# Substitutions in a nanobody designed against a DUF7673 domain-containing protein

The target was a DUF7673 domain-containing protein from Pseudomonadota.

Target sequence: MNESTRTDQVASLEKLLRIATQSDTGQARVIATVLASCYNGYRFKVDLTDLRLLDTDLLEHVINVLRLDHSPVQEVHRYFKNGGQIWEQMIKDWGLEKPRRARD

Starting nanobody, numbered sequentially along the chain: QVQLVESGGALVQPGGSLRLSCAASGFTFDPLLMRWYRQAPGKEREWVAGMWASDGVTSYEDSVKGRFTISRDDARNTVYLQMNSLKPEDTAVYYCNVLSGDNYWGQGTQVTVSS

All structures and binding outcomes described here were computed rather than measured.

## Proline 31 to valine and serine 59 to arginine

With Val31 in CDR1 and Arg59 in CDR2, the nanobody ranked far lower than the starting design. Ser59 had hydrogen-bonded to target Gln22, whereas Pro31 had no consistent partner. The mutant could not be placed reliably on the target, and the starting design remained the incumbent.

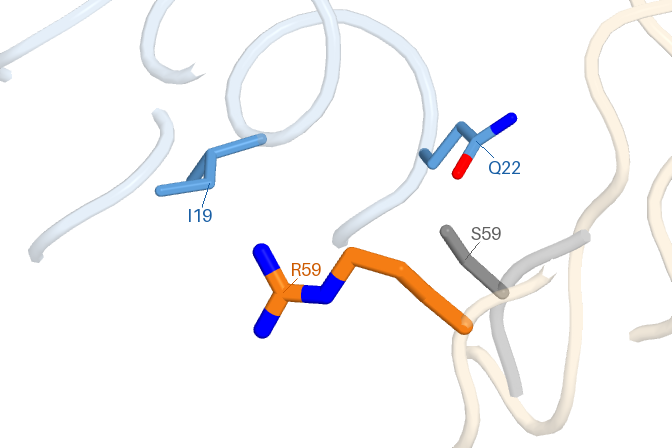
Serine 59 to arginine near target Ile19 and Gln22, with the old side chain gray, the new one orange and target residues blue. These views use one predicted model apiece and draw its polar contacts as dashes; the text counts only contacts that most of the models share.

## Tryptophan 52 to phenylalanine, valine 57 to phenylalanine and leucine 99 to tyrosine

Introducing Phe52 and Phe57 in CDR2 and Tyr99 in CDR3 made the modelled interaction much weaker. Trp52 had rested against target Leu17, Arg18, Gln22 and Ile86, Val57 against Arg18, and Leu99 against Ile86 and Gln89. Three packing positions changed together, and no dependable binding mode emerged to distinguish their effects.

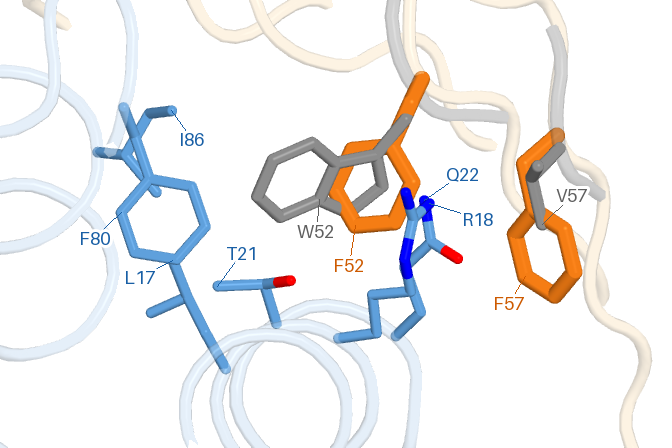
Tryptophan 52 and valine 57 to phenylalanine, overlaid on the incumbent's pose near target Leu17, Arg18 and Ile86.

## Serine 59 to lysine, leucine 99 to threonine and glycine 101 to aspartate

The mutant carrying Lys59, Thr99 and Asp101 ranked far worse. Lys59 lay against target Gln22 without serine's hydrogen bond. In CDR3, Thr99 kept target Ile86 but exchanged Gln89 for Gln85, to which Asp101 formed a backbone hydrogen bond. Binder Tyr37 and Ser100 gained hydrogen bonds too, while Val57 left target Arg18. The new polar contacts may not have repaid the loss of nonpolar surface.

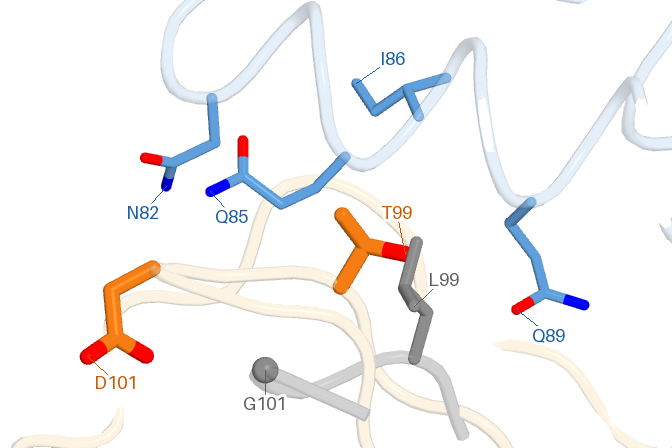
Leucine 99 to threonine and glycine 101 to aspartate near target Gln85, Ile86 and Gln89.

## Leucine 32 to isoleucine, serine 59 to arginine and glycine 101 to serine

Together, Ile32, Arg59 and Ser101 strengthened the modelled interaction, and this mutant became the incumbent. In CDR1, Ile32 retained target Asn82 and Gln85 and added Ile86. The long Arg59 side chain lay along target Arg18, Ile19 and Gln22 and hydrogen-bonded to the Gln22 backbone. Ser101, like glycine, only grazed target Gln85.

Binder Gly50 and Trp52 gained hydrogen bonds to target Gln22 and Thr21, respectively, and Leu33 shifted from Thr21 to Gln22. No single substitution could be credited, but Arg59 was evidently tolerable, casting suspicion on Val31 in the first mutant.

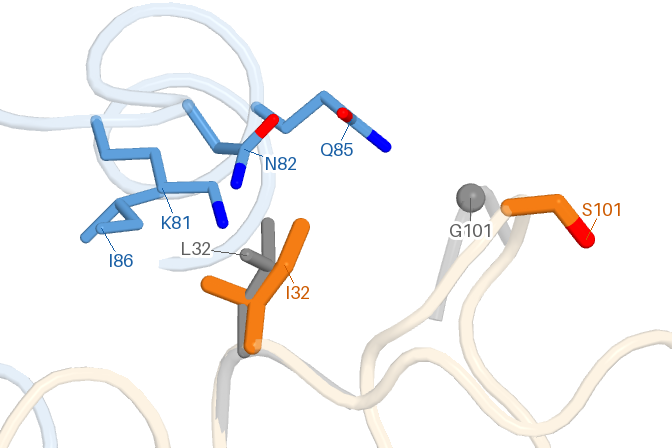
Leucine 32 to isoleucine and glycine 101 to serine near target Asn82, Gln85 and Ile86.

## Methionine 51 to leucine, tryptophan 52 to tyrosine and leucine 99 to tyrosine

Combining Leu51, Tyr52 and Tyr99 gave a far lower rank and an uncertain pose. Met51 had only brushed target Gln22, but Trp52 had contacted Leu17, Arg18, Phe80 and Ile86 and hydrogen-bonded to Thr21. Leu99 had rested on target Gln89. Both mutants with Tyr99 had fared badly, so its ring may have been too bulky, although it was never tested alone.

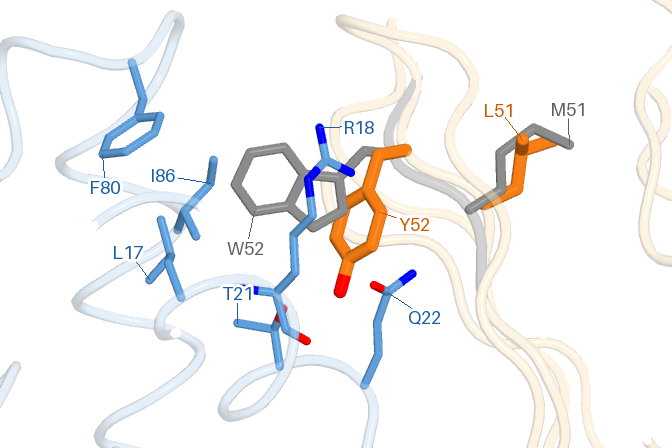
Methionine 51 to leucine and tryptophan 52 to tyrosine, overlaid on the incumbent's pose near target Leu17, Thr21 and Phe80.

## Proline 31 to valine, tryptophan 52 to phenylalanine and arginine 59 to serine

With Val31, Phe52 and Ser59, the modelled interaction became much weaker, and no convincing complex was obtained. The substitutions removed the indole that had hydrogen-bonded to target Thr21 and the arginine that had spanned Arg18, Ile19 and Gln22. Pro31 still had no regular partner, but its ring restricts the backbone and may have helped shape CDR1.

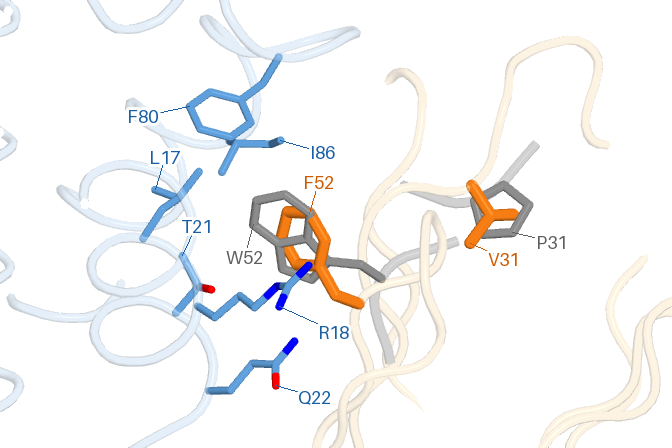
Proline 31 to valine and tryptophan 52 to phenylalanine, with target Leu17, Arg18, Thr21 and Ile86.

## Leucine 33 to threonine and serine 100 to leucine

Thr33 in CDR1, paired with Leu100 in CDR3, ranked far below the incumbent. Leu33 had leaned on target Gln22, and Ser100 had made a backbone hydrogen bond with Gln85. Threonine offers less reach and leucine needs more room than the residues they replaced, but the mutant's placement was too doubtful to confirm either explanation.

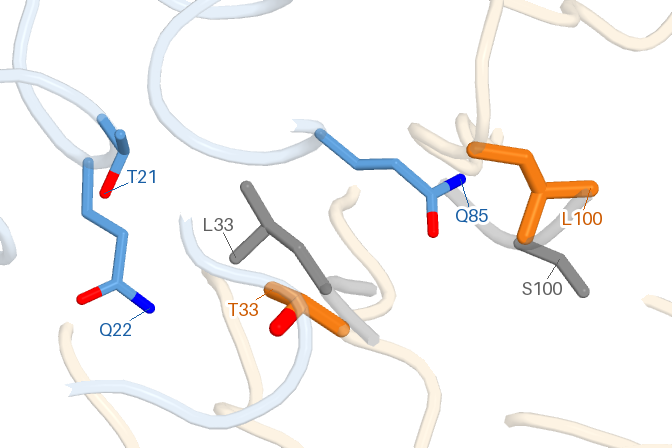
Leucine 33 to threonine and serine 100 to leucine, overlaid on the incumbent's pose near target Thr21, Gln22 and Gln85.

## Glycine 50 to leucine and aspartate 55 to glutamate

Placing Leu50 and Glu55 in CDR2 greatly weakened the modelled interaction and left the pose unresolved. Gly50 had formed a backbone hydrogen bond with target Gln22, an approach that a side chain might obstruct. Asp55 had made a salt bridge with target Arg18 near the like-charged Glu14, and glutamate kept that charge on a longer arm.

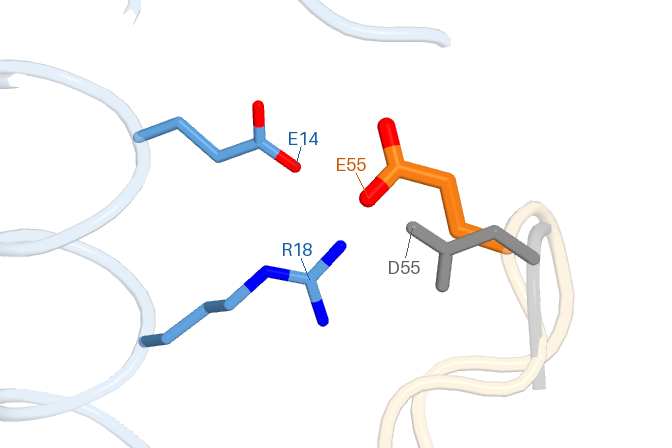
Aspartate 55 to glutamate, overlaid on the incumbent's pose near target Glu14 and Arg18.

## Methionine 34 to leucine, tryptophan 52 to phenylalanine and arginine 59 to serine

The combination of Leu34, Phe52 and Ser59 ranked higher and replaced the incumbent. Phe52 kept target Leu17 and Arg18 and added Gln22, giving up Phe80, Ile86 and the Thr21 hydrogen bond. Ser59 only skimmed target Gln22, as did Leu34, where methionine had made no stable contact. Binder Leu33 returned to target Thr21, Arg35 settled against Gln22, and Gly50 lost its hydrogen bond.

These contacts did not readily explain the gain. However, Phe52 and Ser59 had ranked far worse alongside Val31 and Met34, so the difference lay in CDR1: keeping Pro31, introducing Leu34, or both.

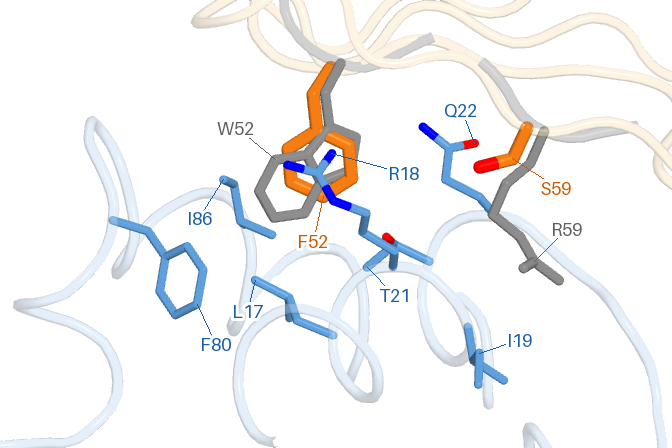
Tryptophan 52 to phenylalanine and arginine 59 to serine near target Leu17, Arg18, Ile19 and Gln22.

## Arginine 35 to lysine, glycine 50 to tyrosine and aspartate 55 to asparagine

A mutant bearing Lys35, Tyr50 and Asn55 ranked much worse, with no trustworthy pose. In CDR1, Arg35 had hydrogen-bonded to the backbone of target Thr21, contacted Gln22 and formed a salt bridge with Asp93. Lysine lacks the branched guanidinium group that can serve several partners at once. Tyr50 also added bulk beside target Gln22, and Asn55 removed the charge that had paired with Arg18.

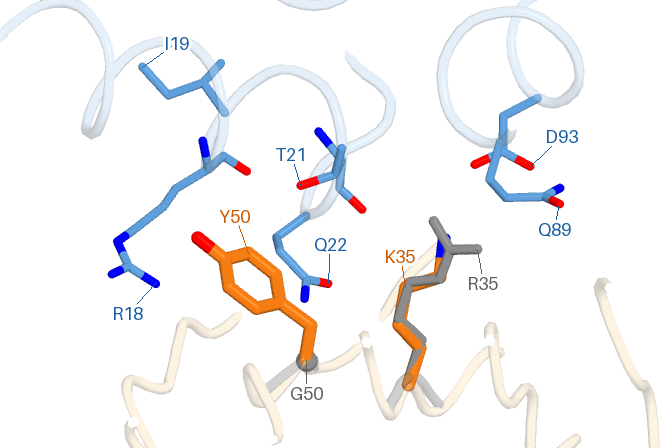
Arginine 35 to lysine and glycine 50 to tyrosine, overlaid on the incumbent's pose near target Thr21, Gln22 and Asp93.

## Valine 57 to alanine and serine 100 to threonine

The modelled interaction was far weaker with Ala57 and Thr100. Valine had packed against target Arg18, which the shorter alanine scarcely reached. Thr100 lost serine's backbone hydrogen bond to target Gln85 and kept only marginal contact, perhaps because its branched side chain shifted the loop. Either loss could have contributed.

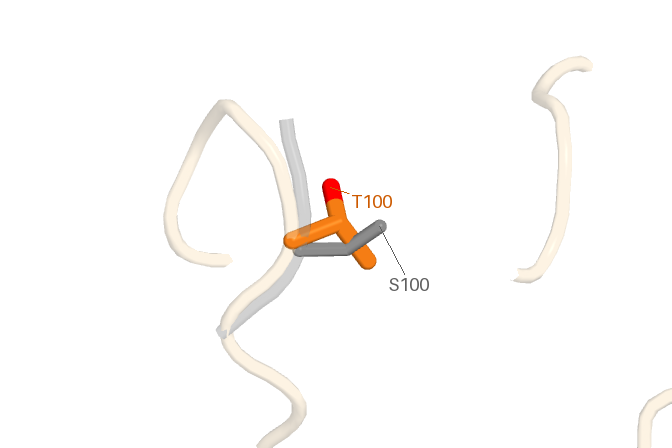
Serine 100 to threonine, with no target residue near enough to be drawn.

## Isoleucine 32 to leucine and methionine 51 to histidine

Restoring Leu32 and introducing His51 produced a better-ranked mutant, which was carried forward. Leu32 met the same target residues as isoleucine: Asn82, Gln85 and Ile86. His51 made a backbone hydrogen bond with target Gln22, which methionine had only brushed.

Binder Asp30 gained a salt bridge with target Lys81, Ser54 hydrogen-bonded to Glu14, and Asp55 came to rest against Glu14, while Phe52 left Gln22. Such scattered changes suggested a small reseating of the loops, attributable to neither substitution individually.

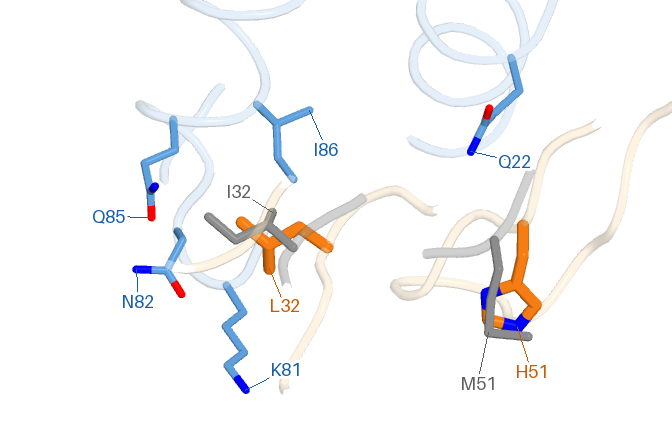
Isoleucine 32 to leucine and methionine 51 to histidine near target Gln22, Asn82, Gln85 and Ile86.

## Leucine 34 to glycine and arginine 35 to lysine

With Gly34 and Lys35, the design ranked far lower and could not be positioned with confidence. Leu34 had hardly met target Gln22, but this position usually points into a nanobody's core, where glycine would leave a cavity. Lys35 again replaced the arginine linking target Thr21, Gln22 and Asp93.

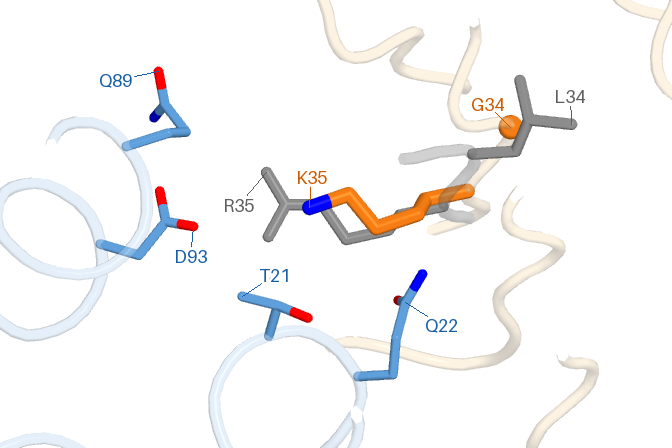
Leucine 34 to glycine and arginine 35 to lysine, overlaid on the incumbent's pose near target Thr21, Gln22 and Asp93.

## Leucine 32 to methionine and leucine 33 to isoleucine

Met32 and Ile33 together made the modelled interaction much weaker. The leucines had covered target Asn82, Gln85 and Ile86 from position 32 and Thr21 from position 33. Both replacements were hydrophobic, so shape may have mattered, although no reliable pose was available to show how.

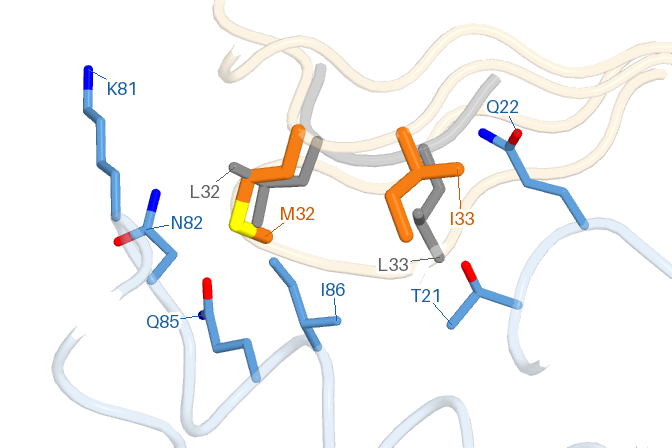
Leucine 32 to methionine and leucine 33 to isoleucine near target Thr21, Asn82, Gln85 and Ile86.

## Glycine 50 to valine and serine 54 to proline

The Val50 and Pro54 mutant ranked far worse, and its binding mode was undetermined. Valine added a branched side chain where glycine had just grazed target Gln22. Proline removed the hydroxyl of Ser54, which had hydrogen-bonded to target Glu14, and may also have distorted CDR2.

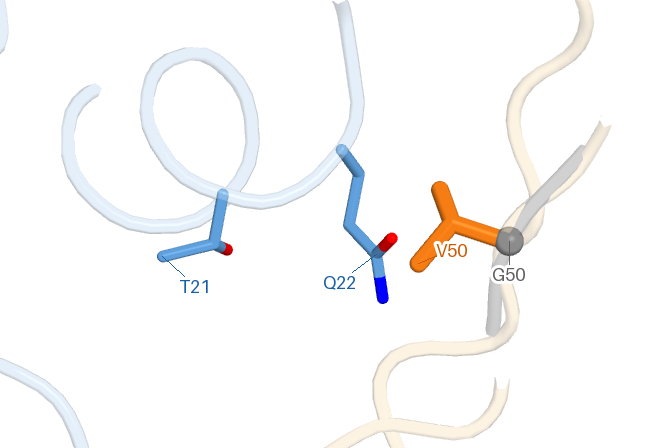
Glycine 50 to valine, overlaid on the incumbent's pose near target Thr21 and Gln22.

## Aspartate 55 to glutamate and valine 57 to phenylalanine

Lengthening two CDR2 side chains, to Glu55 and Phe57, greatly weakened the modelled interaction. Glu55 lost both the salt bridge and the packing with target Arg18, yet stayed against the like-charged Glu14. Phe57 contacted Arg18 as valine had, and binder Phe52 gained target Phe80. Repulsion without the compensating salt bridge was a plausible cause.

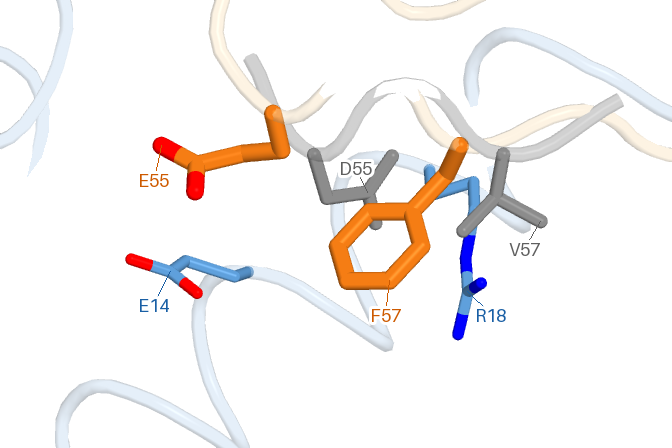
Aspartate 55 to glutamate and valine 57 to phenylalanine near target Glu14 and Arg18.

## Leucine 33 to phenylalanine, glycine 50 to proline and aspartate 55 to arginine

Phe33, Pro50 and Arg55 yielded a far lower rank and no credible complex. Phenylalanine enlarged the residue that had rested on target Thr21, and proline constrained the backbone beside Gln22. Arg55 might have suited target Glu14, but it put a positive charge where aspartate had paired with Arg18.

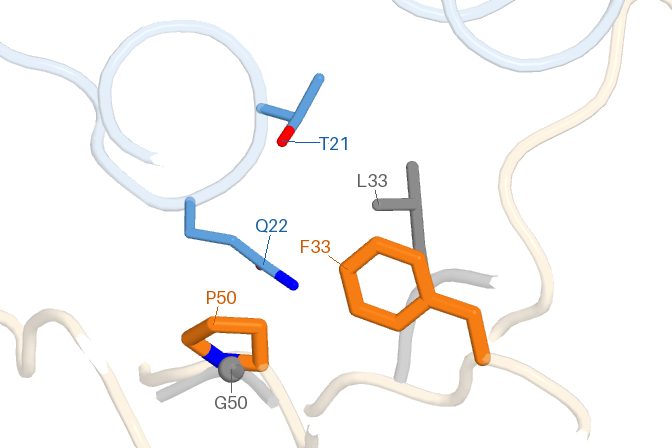
Leucine 33 to phenylalanine and glycine 50 to proline, overlaid on the incumbent's pose near target Thr21 and Gln22.

## Aspartate 30 to lysine, leucine 32 to valine and phenylalanine 52 to serine

With Lys30, Val32 and Ser52, the modelled interaction was far weaker and the pose uncertain. Lysine reversed the charge that had paired with target Lys81. Valine shortened the side chain facing target Asn82, Gln85 and Ile86, and serine removed the ring that had covered Leu17 and Arg18. Their separate costs could not be determined.

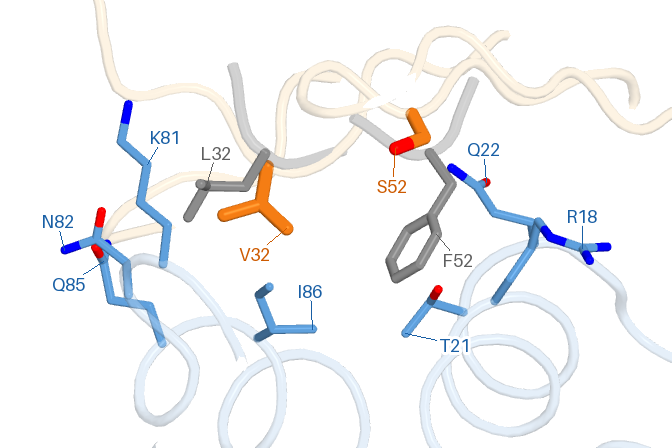
Leucine 32 to valine and phenylalanine 52 to serine, overlaid on the incumbent's pose near target Arg18, Asn82 and Ile86.

## The resulting design and the target's preferences

The best design was the incumbent obtained with isoleucine 32 to leucine and methionine 51 to histidine. It ranked far higher than the starting nanobody and had a confidently predicted interface. Its net substitutions were methionine 34 to leucine, methionine 51 to histidine, tryptophan 52 to phenylalanine and glycine 101 to serine.

Final sequence: QVQLVESGGALVQPGGSLRLSCAASGFTFDPLLLRWYRQAPGKEREWVAGHFASDGVTSYEDSVKGRFTISRDDARNTVYLQMNSLKPEDTAVYYCNVLSSDNYWGQGTQVTVSS

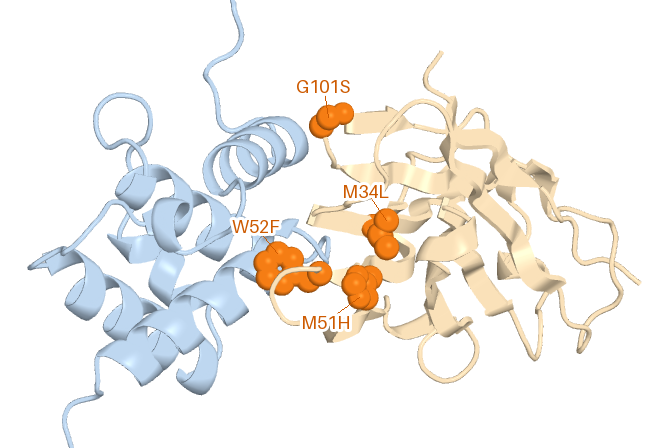
The final complex, with the target pale blue, the binder pale orange and side chains differing from the start as orange spheres.

Since substitutions always came in groups, the preferences at individual positions were inferences. Around target Leu17 to Asp24, the predictions favored an aromatic ring at binder position 52, with Val57 against Arg18, Leu33 against Thr21 and framework Trp47 across Gln22, Ser23 and Asp24. Along target Asn82 to Gln89, they favored leucine or isoleucine at binder position 32, together with Leu99 and Asn103. Small residues suited the approach to Gln85, where binder Ser100 and Ser101 both made backbone hydrogen bonds in the final model.

The favored charge pairs were binder Arg35 with target Asp93, binder Asp55 with target Arg18, and binder Asp30 with target Lys81. Binder His51 and Ser54 added hydrogen bonds to target Gln22 and Glu14, respectively, while position 59 accepted serine or arginine.

The predictions disfavored every mutant that replaced binder Pro31, Leu33, Gly50, Val57, Leu99 or Ser100, or altered one of the three salt-bridging residues. Even the charge-preserving Lys35 and Glu55 appeared only in much lower-ranked designs, suggesting that this target required a match in side-chain length and shape as well as in charge.